Editing a nanobody against the YcgL domain protein GP5015_1015

Target, the YcgL domain-containing protein GP5015_1015 from unclassified Gammaproteobacteria, possibly just one domain of it: MQCFVYKSSKKQDMYIYLVEKDQFDCIPEVLREKFGTPIFALEFEFTEGRTLAKEDPATVRQNLETQGFHLQMPDDLDVAGPIDSKYH

Starting binder, a nanobody of 124 residues: QVQLQESGGGLVQAGGSLRLSCAASGRTSSIKVMGWFRQAPGKEREFVAAIYLGLDVTYDADSVKGRFAISRDNAKNTVYLQMNSLKPEDTAVYYCAAALNYIPPYLSGLYDYWGQGTQVTVSS

Structure prediction before any mutation:
Amino acid sequence: MQCFVYKSSKKQDMYIYLVEKDQFDCIPEVLREKFGTPIFALEFEFTEGRTLAKEDPATVRQNLETQGFHLQMPDDLDVAGPIDSKYH
Amino acid sequence: QVQLQESGGGLVQAGGSLRLSCAASGRTSSIKVMGWFRQAPGKEREFVAAIYLGLDVTYDADSVKGRFAISRDNAKNTVYLQMNSLKPEDTAVYYCAAALNYIPPYLSGLYDYWGQGTQVTVSS
């Protein structure tokens, strides 16, 4: 699946993953308000074998399939970012 | 595994107040959302309120806005539902639920764990 990643304008190291570029309607308003203006960071193809630096790929895939978004919170000191491992 | 235990239900007169508690045990560090639902006899389960633990943000259903408030303790293992200005239509079994992901809180099917429920009865 194609994945679109956005950085929060309000919180350092907070990211949203979407299945459709710029389609934030699936995200509850209170979460959108906390996230602030989304800053587009990158897009990638989320293949079955892909790994992510901070997140469990299976969990991210499930959230994208069931609710259309995944929220990554800044609760880890890993500086590599959400897609570090895709460049093996 | 996460286990949820509700408490604080009971019989109360209309206009009264009640505070429900939901204690979480097990692998609680993974919980991102805790919420309250209710079900009256012959009705579908209804979303009441939820809290996003990592963001410390709450979301209330319109039917209880201004009367009910969800909160948590500092340990993040217990959430509360303060119910004020209770009405007979608030009579229901109240269920606590927990999700391991940041979900839309009103979608009951996305919650991973459920408590057994506690009865709230509001008499006129």
């Amino acid at each position: 699946m194609q994945c679109f990643v956005y950085k929060s304008s309000k919180k350092q190291d907070m990211y949203i993953y979407l299945v459709e570029k710029d389609q934030f309607d699936c995200i509850p308003e209170v979460l959108r308000e906390k996230f602030g203006t989304p800053i587009f960071a990158l897009e990638f193809e989320f293949t079955e074998g892909r790994t992510l630096a901070k997140e469990d790929p299976a969990t991210v895939r499930q959230n994208l399939e069931t609710q259309g978004f995944h929220l990554q919170m800044p609760d880890d000191l890993d500086v590599a970012g959400p897609i570090d491992s895709k460049y093996h | 595994q996460v286990q949820l235990q509700e408490s604080g239900g009971g019989l109360v007169q209309a206009g009264g107040s009640l505070r429900l508690s939901c204690a979480a045990s097990g692998r609680t560090s993974s919980i991102k959302v805790m919420g309250w639902f209710r079900q009256a006899p012959g009705k579908e389960r209804e979303f009441v309120a939820a809290i996003y633990l990592g963001l410390d943000v709450t979301y209330d259903a319109d039917s209880v806005k201004g009367r009910f408030a969800i909160s948590r303790d500092n340990a993040k293992n217990t959430v509360y539902l303060q119910m004020n200005s209770l009405k007979p239509e608030d009579t229901a079994v109240y269920y606590c639920a927990a999700a391991l992901n940041y979900i839309p809180p009103y979608l009951s099917g996305l919650y991973d764990y459920w408590g057994q429920g506690t009865q709230v009865t509001v008499s006129s």

Residues are numbered sequentially along each chain, not by an antibody scheme. The target's site combines helix residues Val30, Leu31, Lys34, Thr59, Asn63, Thr66 and Gln67, strand residues Met14, Phe69, His70 and Leu71, and loop residues Cys26, Pro28 and Met73.

The starting binder meets it with two loops. In CDR2, Tyr52, Leu55, Val57 and Tyr59 cover a patch formed by the target's Val30, Leu31, Lys34 and Met73. In CDR3, residues 101, 102, 104 and 105 lie against the target's Pro28, Asn63, Gln67, Phe69, Leu71 and Met73. Every structure and every effect on binding here is computed, not measured.

Do Thr58Tyr and Ile103Ala together make this a weaker binder? Yes, a weaker one is predicted. The binder's Thr58 in CDR2 only grazes the target's Val30, and Ile103 in CDR3 only grazes Gln67, yet the variant has no reliable pose. These branched side chains may help shape their loops, but the pair cannot show which edit does the harm.

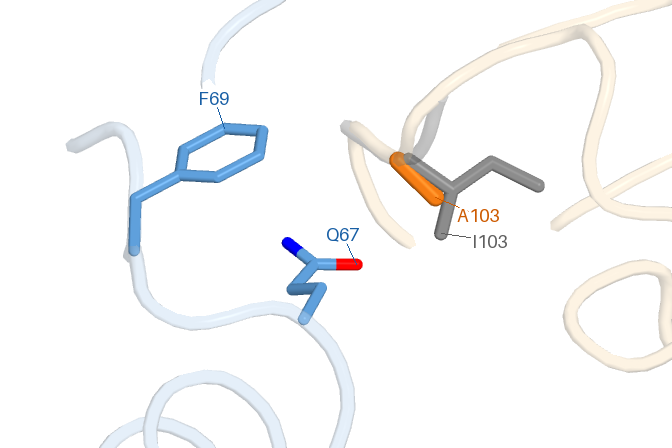
Ile103Ala near the target's Gln67 and Phe69, with the old side chain gray, the new one orange and target residues blue. Each close-up shows one of several predicted models, with close polar atoms joined by dashes; the text counts only contacts that most of the models share.

Is Val57Ala a gain, a loss or neutral for binding? Neutral, by prediction. In CDR2, valine rests against the target's Val30 and Lys34, while the smaller alanine reaches only Lys34. The contact with Val30 apparently adds little from this position. With no clear advantage to alanine, valine stays.

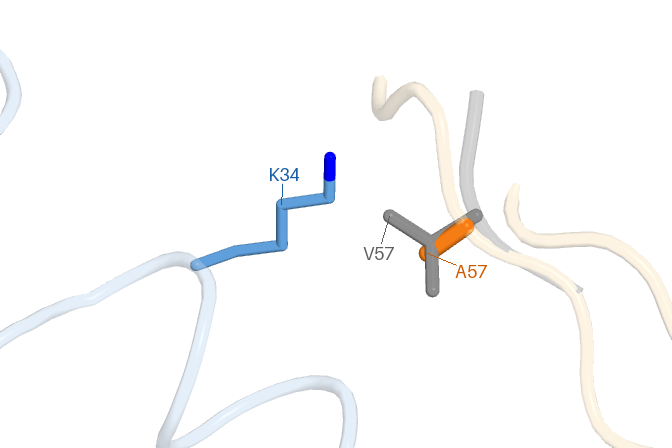
Val57Ala beside the target's Lys34, with the old binder laid onto the new pose.

Would swapping the best design so far for the Ile103Pro variant improve binding? No, it is a large predicted setback. Isoleucine hardly meets the target's Gln67, but with proline no convincing pose emerges. Proline restricts the backbone and would here precede two more prolines, so it may force CDR3 out of shape.

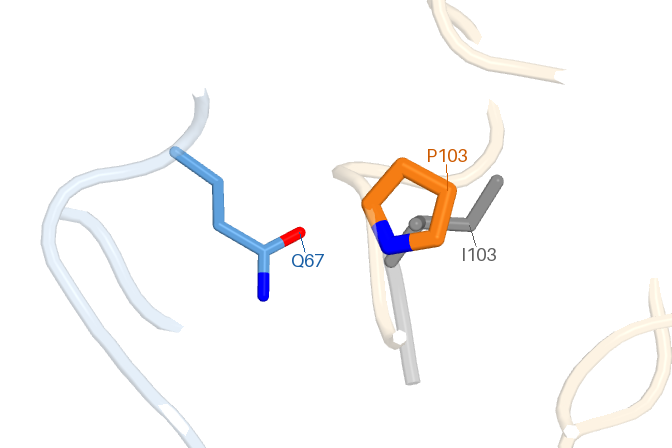
Ile103Pro beside the target's Gln67.

Would you expect Tyr59Gln with Asn101Gln to loosen the binder's hold? No, the modelled hold tightens, and both edits are carried forward. In CDR2, Gln59 lies against the target's Val30 as tyrosine did. In CDR3, Gln101 keeps asparagine's packing and hydrogen bond with the target's Asn63, and its extra carbon lets it reach Thr59 too. The binder's Tyr106 also settles against the target's Pro28. The longer amide is a plausible source of the gain, though neither edit is tested alone.

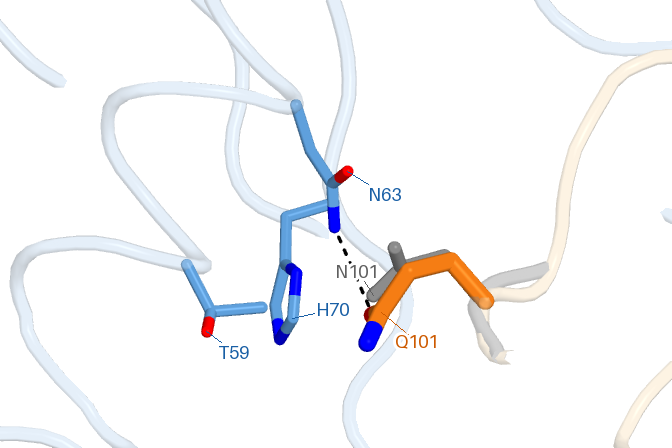
Asn101Gln among the target's Thr59, Asn63 and His70.

Might Tyr52Ile leave the binder weaker than the best design so far? Yes, it is predicted to be weaker. Both side chains at this CDR2 position touch the target's Leu31, so the contacts alone do not explain the drop. A flat ring may cover this nonpolar surface better than a short, branched chain.

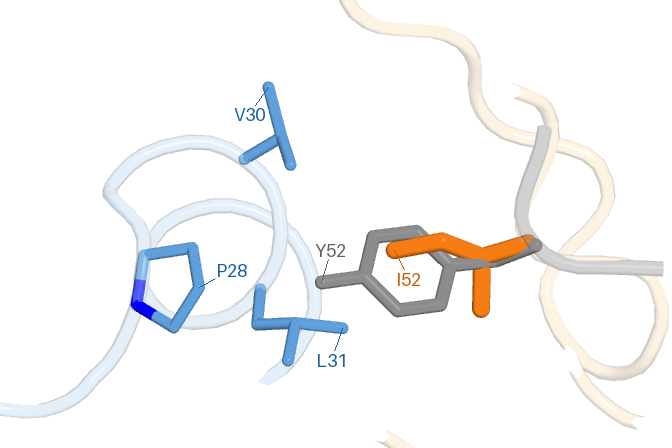
Tyr52Ile facing the target's Pro28, Val30 and Leu31.

How should Gln101Tyr be classed, as gain, loss or neutral? As a predicted loss. Tyrosine still sits against the target's Thr59 and Asn63, but the hydrogen bond to Asn63 disappears. Asparagine and glutamine both make that bond, which suggests that this polar stretch of helix prefers an amide partner to a ring.

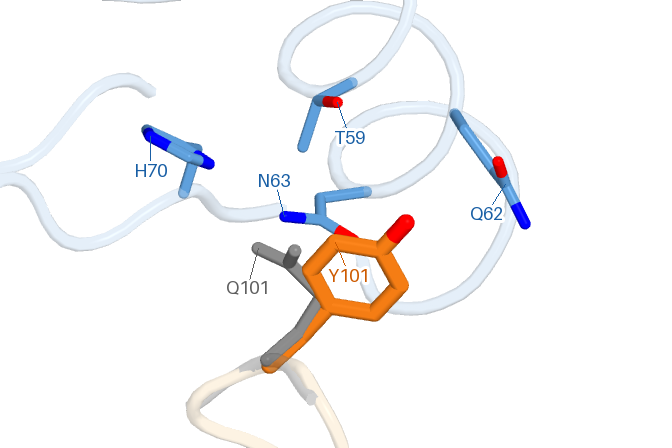
Gln101Tyr near the target's Thr59, Gln62, Asn63 and His70.

Would the Gln59Phe variant be an improvement on the best design so far? No, it is a computed setback. Glutamine touches the target's Val30, whereas the phenylalanine variant cannot be placed with confidence. The starting tyrosine also touched Val30, so a ring can fit. Tyrosine and glutamine both have polar tips, which may suit a partly exposed position.

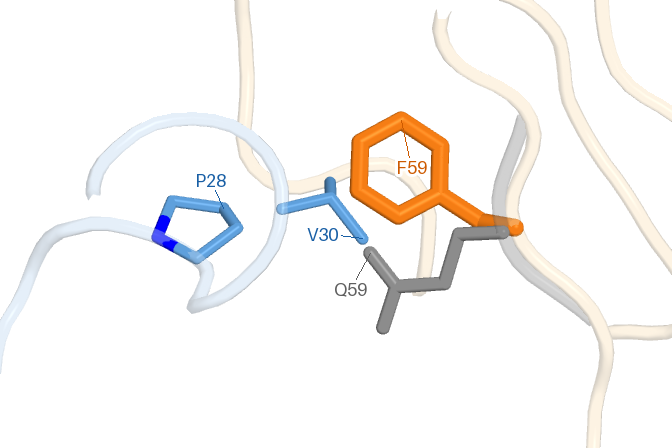
Gln59Phe near the target's Pro28 and Val30, with the variant laid onto the earlier design's pose.

Is Pro104Phe likely to loosen the grip on the target? Yes, the predicted grip loosens greatly. This CDR3 proline nestles among the target's Pro28, Gln67 and Phe69, and with phenylalanine there is no dependable pose. The spot is largely nonpolar, but probably too cramped for a large, rigid ring.

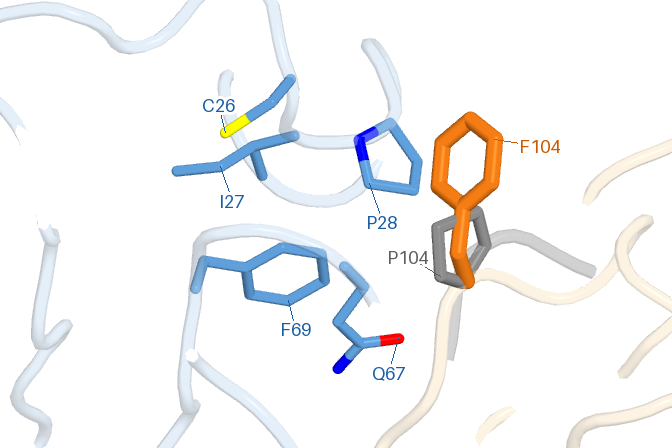
Pro104Phe among the target's Cys26, Ile27, Pro28, Gln67 and Phe69.

Does Tyr52Arg make for a weaker binder? Yes, far weaker in the prediction. Tyrosine leans on the target's Leu31, while the arginine variant finds no settled arrangement. A charge is probably costly against this oily surface, which would explain why arginine fares even worse than isoleucine.

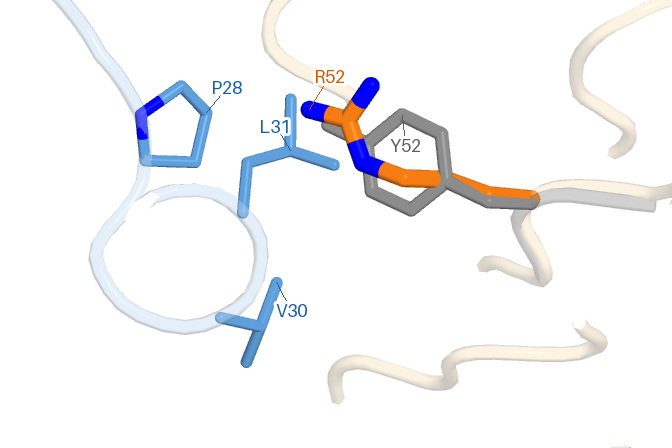
Tyr52Arg near the target's Pro28, Val30 and Leu31, with the variant laid onto the earlier design's pose.

Do Tyr102Phe and Tyr106Val, both in CDR3, add up to a gain, a loss or no change? A modelled loss. Phe102 keeps tyrosine's backbone hydrogen bond to the target's Gln67 and its packing on Leu71 and Met73. Val106, however, has no lasting target contact, where tyrosine reached Pro28. That is the visible difference, but the missing hydroxyl at 102 could also matter.

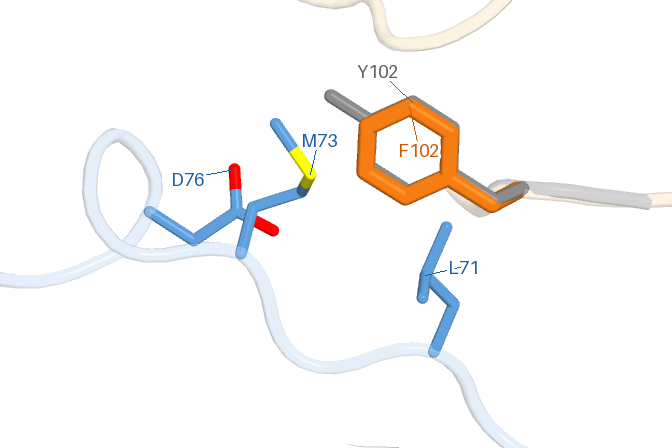
Tyr102Phe beside the target's Leu71, Met73 and Asp76.

Would trading the best design so far for the Pro104Ile variant help? Yes, it is a predicted improvement, and the edit is kept. Isoleucine retains the packing on the target's Pro28, Gln67 and Phe69 and adds a backbone hydrogen bond to Gln67, although the binder's Tyr106 leaves Pro28. Unlike proline, isoleucine has a backbone NH to donate. So does phenylalanine, so the gain probably also needs a side chain compact enough to fit.

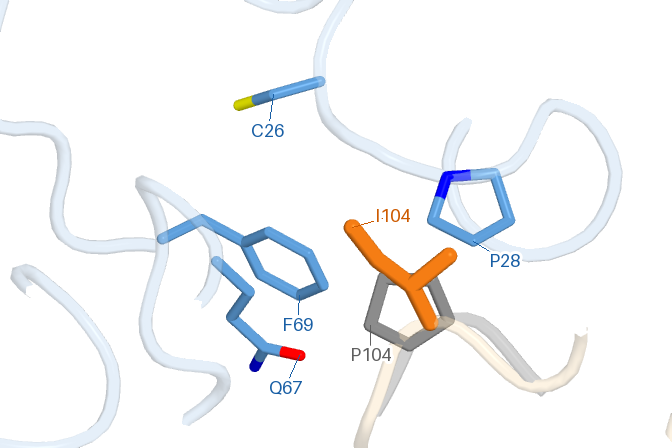
Pro104Ile among the target's Cys26, Pro28, Gln67 and Phe69.

Should Gly54Tyr with Leu55Asn loosen the hold? Yes, by a wide predicted margin. In CDR2, Gly54 just brushes the target's Met73, and Leu55 now lies against Met14 and Met73. The variant yields no trustworthy pose. Tyrosine may strain a turn that suits glycine, and asparagine is a polar partner for nonpolar methionines; either could be responsible.

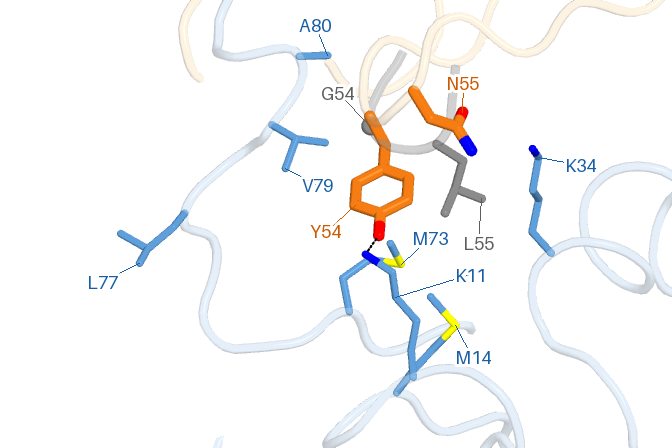
Gly54Tyr and Leu55Asn, with nearby target residues including Met14, Lys34 and Met73.

Is the binder any weaker with Tyr102Ser? Yes, it is expected to be weaker. Serine preserves the backbone hydrogen bond to the target's Gln67 and still touches Leu71, but it loses Met73 and the pose shifts. Phenylalanine kept both packing partners, so the ring seems to be what spans this nonpolar stretch.

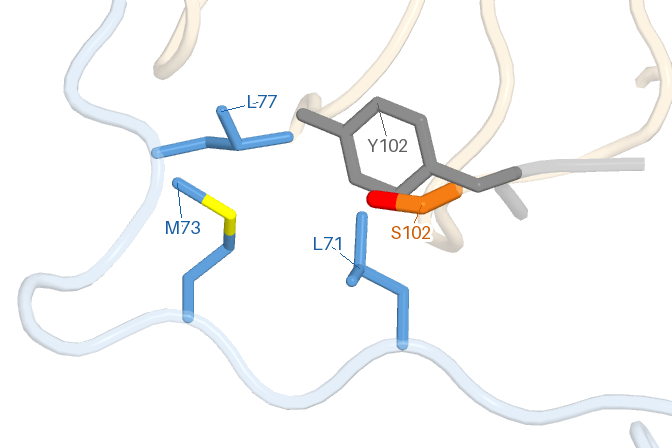
Tyr102Ser beside the target's Leu71, Met73 and Leu77.

Where does Leu55Val fall: gain, loss or neutral? It is a computed loss. Leucine touches the target's Met14 and Met73, while valine keeps Met73 and exchanges Met14 for Lys34. Valine is nonpolar too, but shorter and branched nearer the backbone, so it probably fills the space less well.

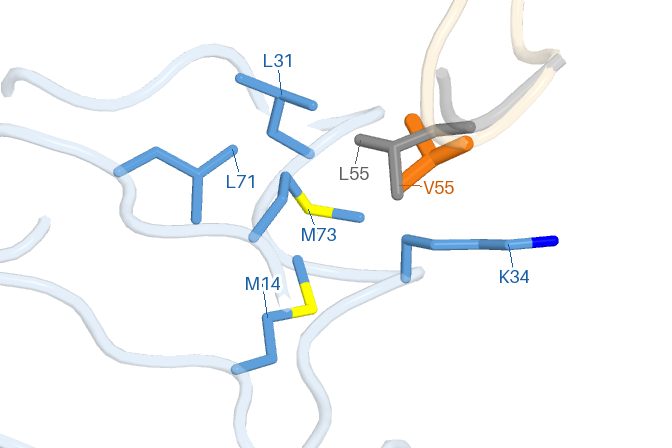
Leu55Val among the target's Met14, Leu31, Lys34, Leu71 and Met73.

Would replacing the best design so far with the Leu107Arg variant improve matters? Yes, an improvement is predicted, and arginine is carried forward. Leucine at this CDR3 position makes no consistent contact with the target. Arginine reaches the backbone of the target's Thr66 and forms a hydrogen bond. A long hydrogen bond donor seems well suited to this edge, where its charge can probably stay near water.

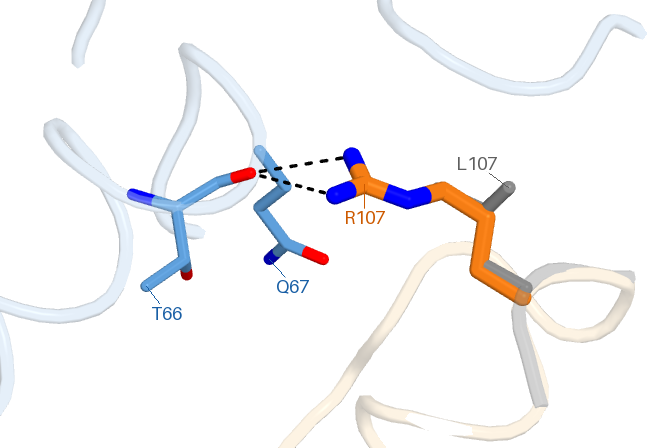
Leu107Arg near the target's Thr66 and Gln67.

Would you expect Val57Trp to slacken the binder's hold? Yes, the modelled hold slackens. Valine touches the target's Val30 and Lys34. Tryptophan keeps Lys34, gives up Val30 and reaches Met14 and Leu31, while the pose shifts. Since alanine is tolerated here, the likely trouble is bulk that pushes the binder out of position, despite the new contacts.

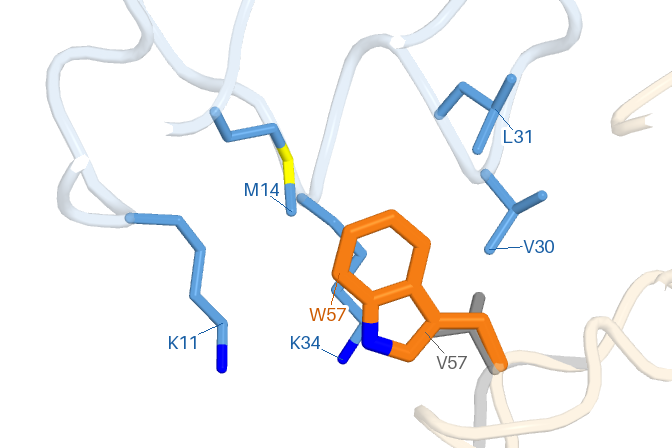
Val57Trp near the target's Met14, Val30, Leu31 and Lys34, with the old binder laid onto the new pose.

Do Tyr52Trp and Gly54Phe together weaken the binder? Yes, they are predicted to. Trp52 lies on the target's Pro28 and Val30 instead of Leu31, and Phe54 only skims Met73, as glycine did. The pose moves, and the binder's Pro105 loses its contact with Pro28. Added bulk in CDR2 may unseat CDR3, though the effect cannot be assigned to either edit.

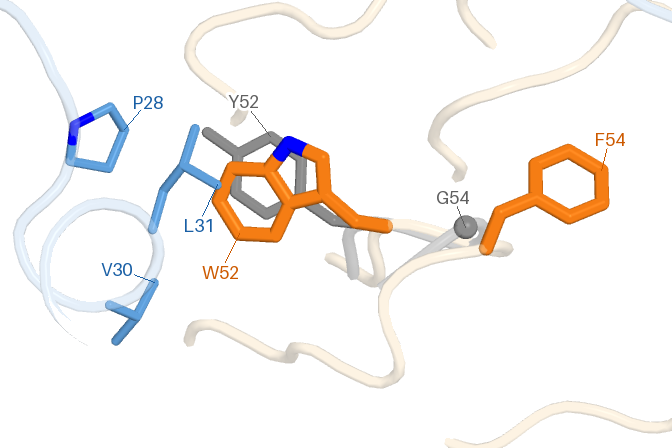
Tyr52Trp and Gly54Phe, with the target's Pro28, Val30 and Leu31.

Is Ile104Pro, which restores the starting residue, a gain, a loss or neutral? A predicted loss. Proline still meets the target's Pro28, Gln67 and Phe69, but the backbone hydrogen bond to Gln67 goes and the pose shifts. This mirrors the earlier gain and supports the inference that the bond matters, even with Arg107 present.

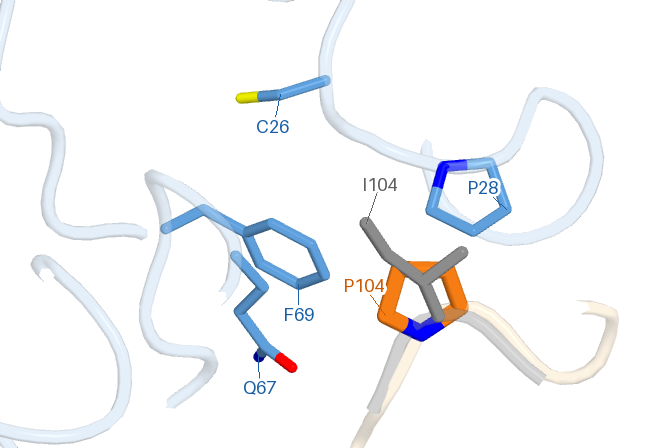
Ile104Pro among the target's Cys26, Pro28, Gln67 and Phe69.

Would a variant combining Leu100Arg and Ile104Pro improve on the best design so far? No, it is a modelled setback. Neither leucine nor arginine at CDR3 position 100 stays in contact with the target. Pro104 again keeps its packing but lacks the bond to the target's Gln67, and the pose shifts. Proline alone is enough to cause a loss, and arginine does not rescue it.

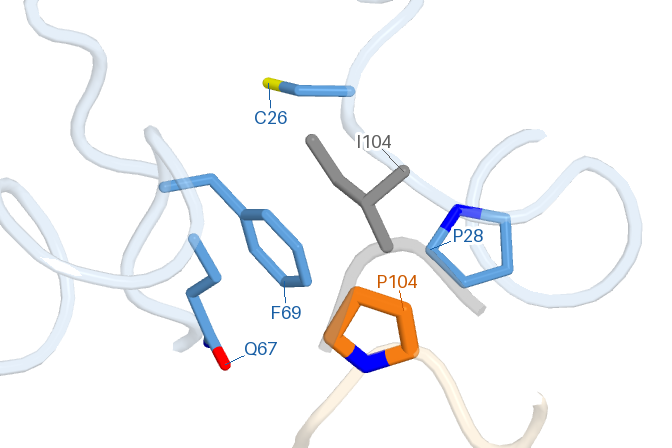
Ile104Pro in the paired variant, beside the target's Cys26, Pro28, Gln67 and Phe69.

The best design overall carries Tyr59Gln, Asn101Gln, Pro104Ile and Leu107Arg: QVQLQESGGGLVQAGGSLRLSCAASGRTSSIKVMGWFRQAPGKEREFVAAIYLGLDVTQDADSVKGRFAISRDNAKNTVYLQMNSLKPEDTAVYYCAAALQYIIPYRSGLYDYWGQGTQVTVSS

It is predicted to bind far better than the starting design, with moderate confidence in the modelled interface. In this complex, the binder's Leu55 lies against the target's Lys34 and Met73, and Gln59 is no longer among the main contacts.

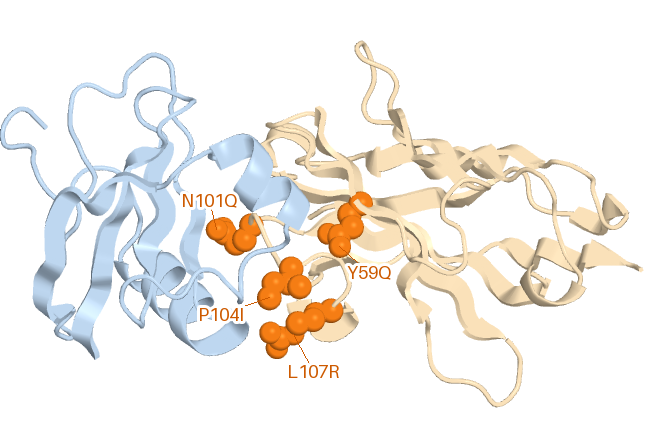
The whole final complex, with the target pale blue, the binder pale orange and side chains that differ from the start as orange spheres.

What does this target want from a binder? In CDR3, the predictions favor nonpolar packing backed by hydrogen bonds. That means an amide at 101 for the target's Asn63, a ring at 102 across Leu71 and Met73, and a long donor such as arginine at 107 for the backbone of Thr66. Position 104 does best with isoleucine, which fits against the target's Pro28 and Phe69 and, like residue 102, bonds to Gln67 through its backbone. The binder's Pro105 also rests on Pro28, though it is never varied.

In CDR2, the predictions favor tyrosine at 52 against the target's Leu31, leucine at 55 against Met73, a small nonpolar residue at 57 by Lys34, and a polar tip at 59. They count against a charge at 52, tryptophan at 57, phenylalanine at 59 or 104, tyrosine at 101, shrinking 55 or 102, and proline at 103 or 104. Gly54 and Ile103 are safest left alone, since every variant that changes them fares worse in the predictions, however little they touch the target.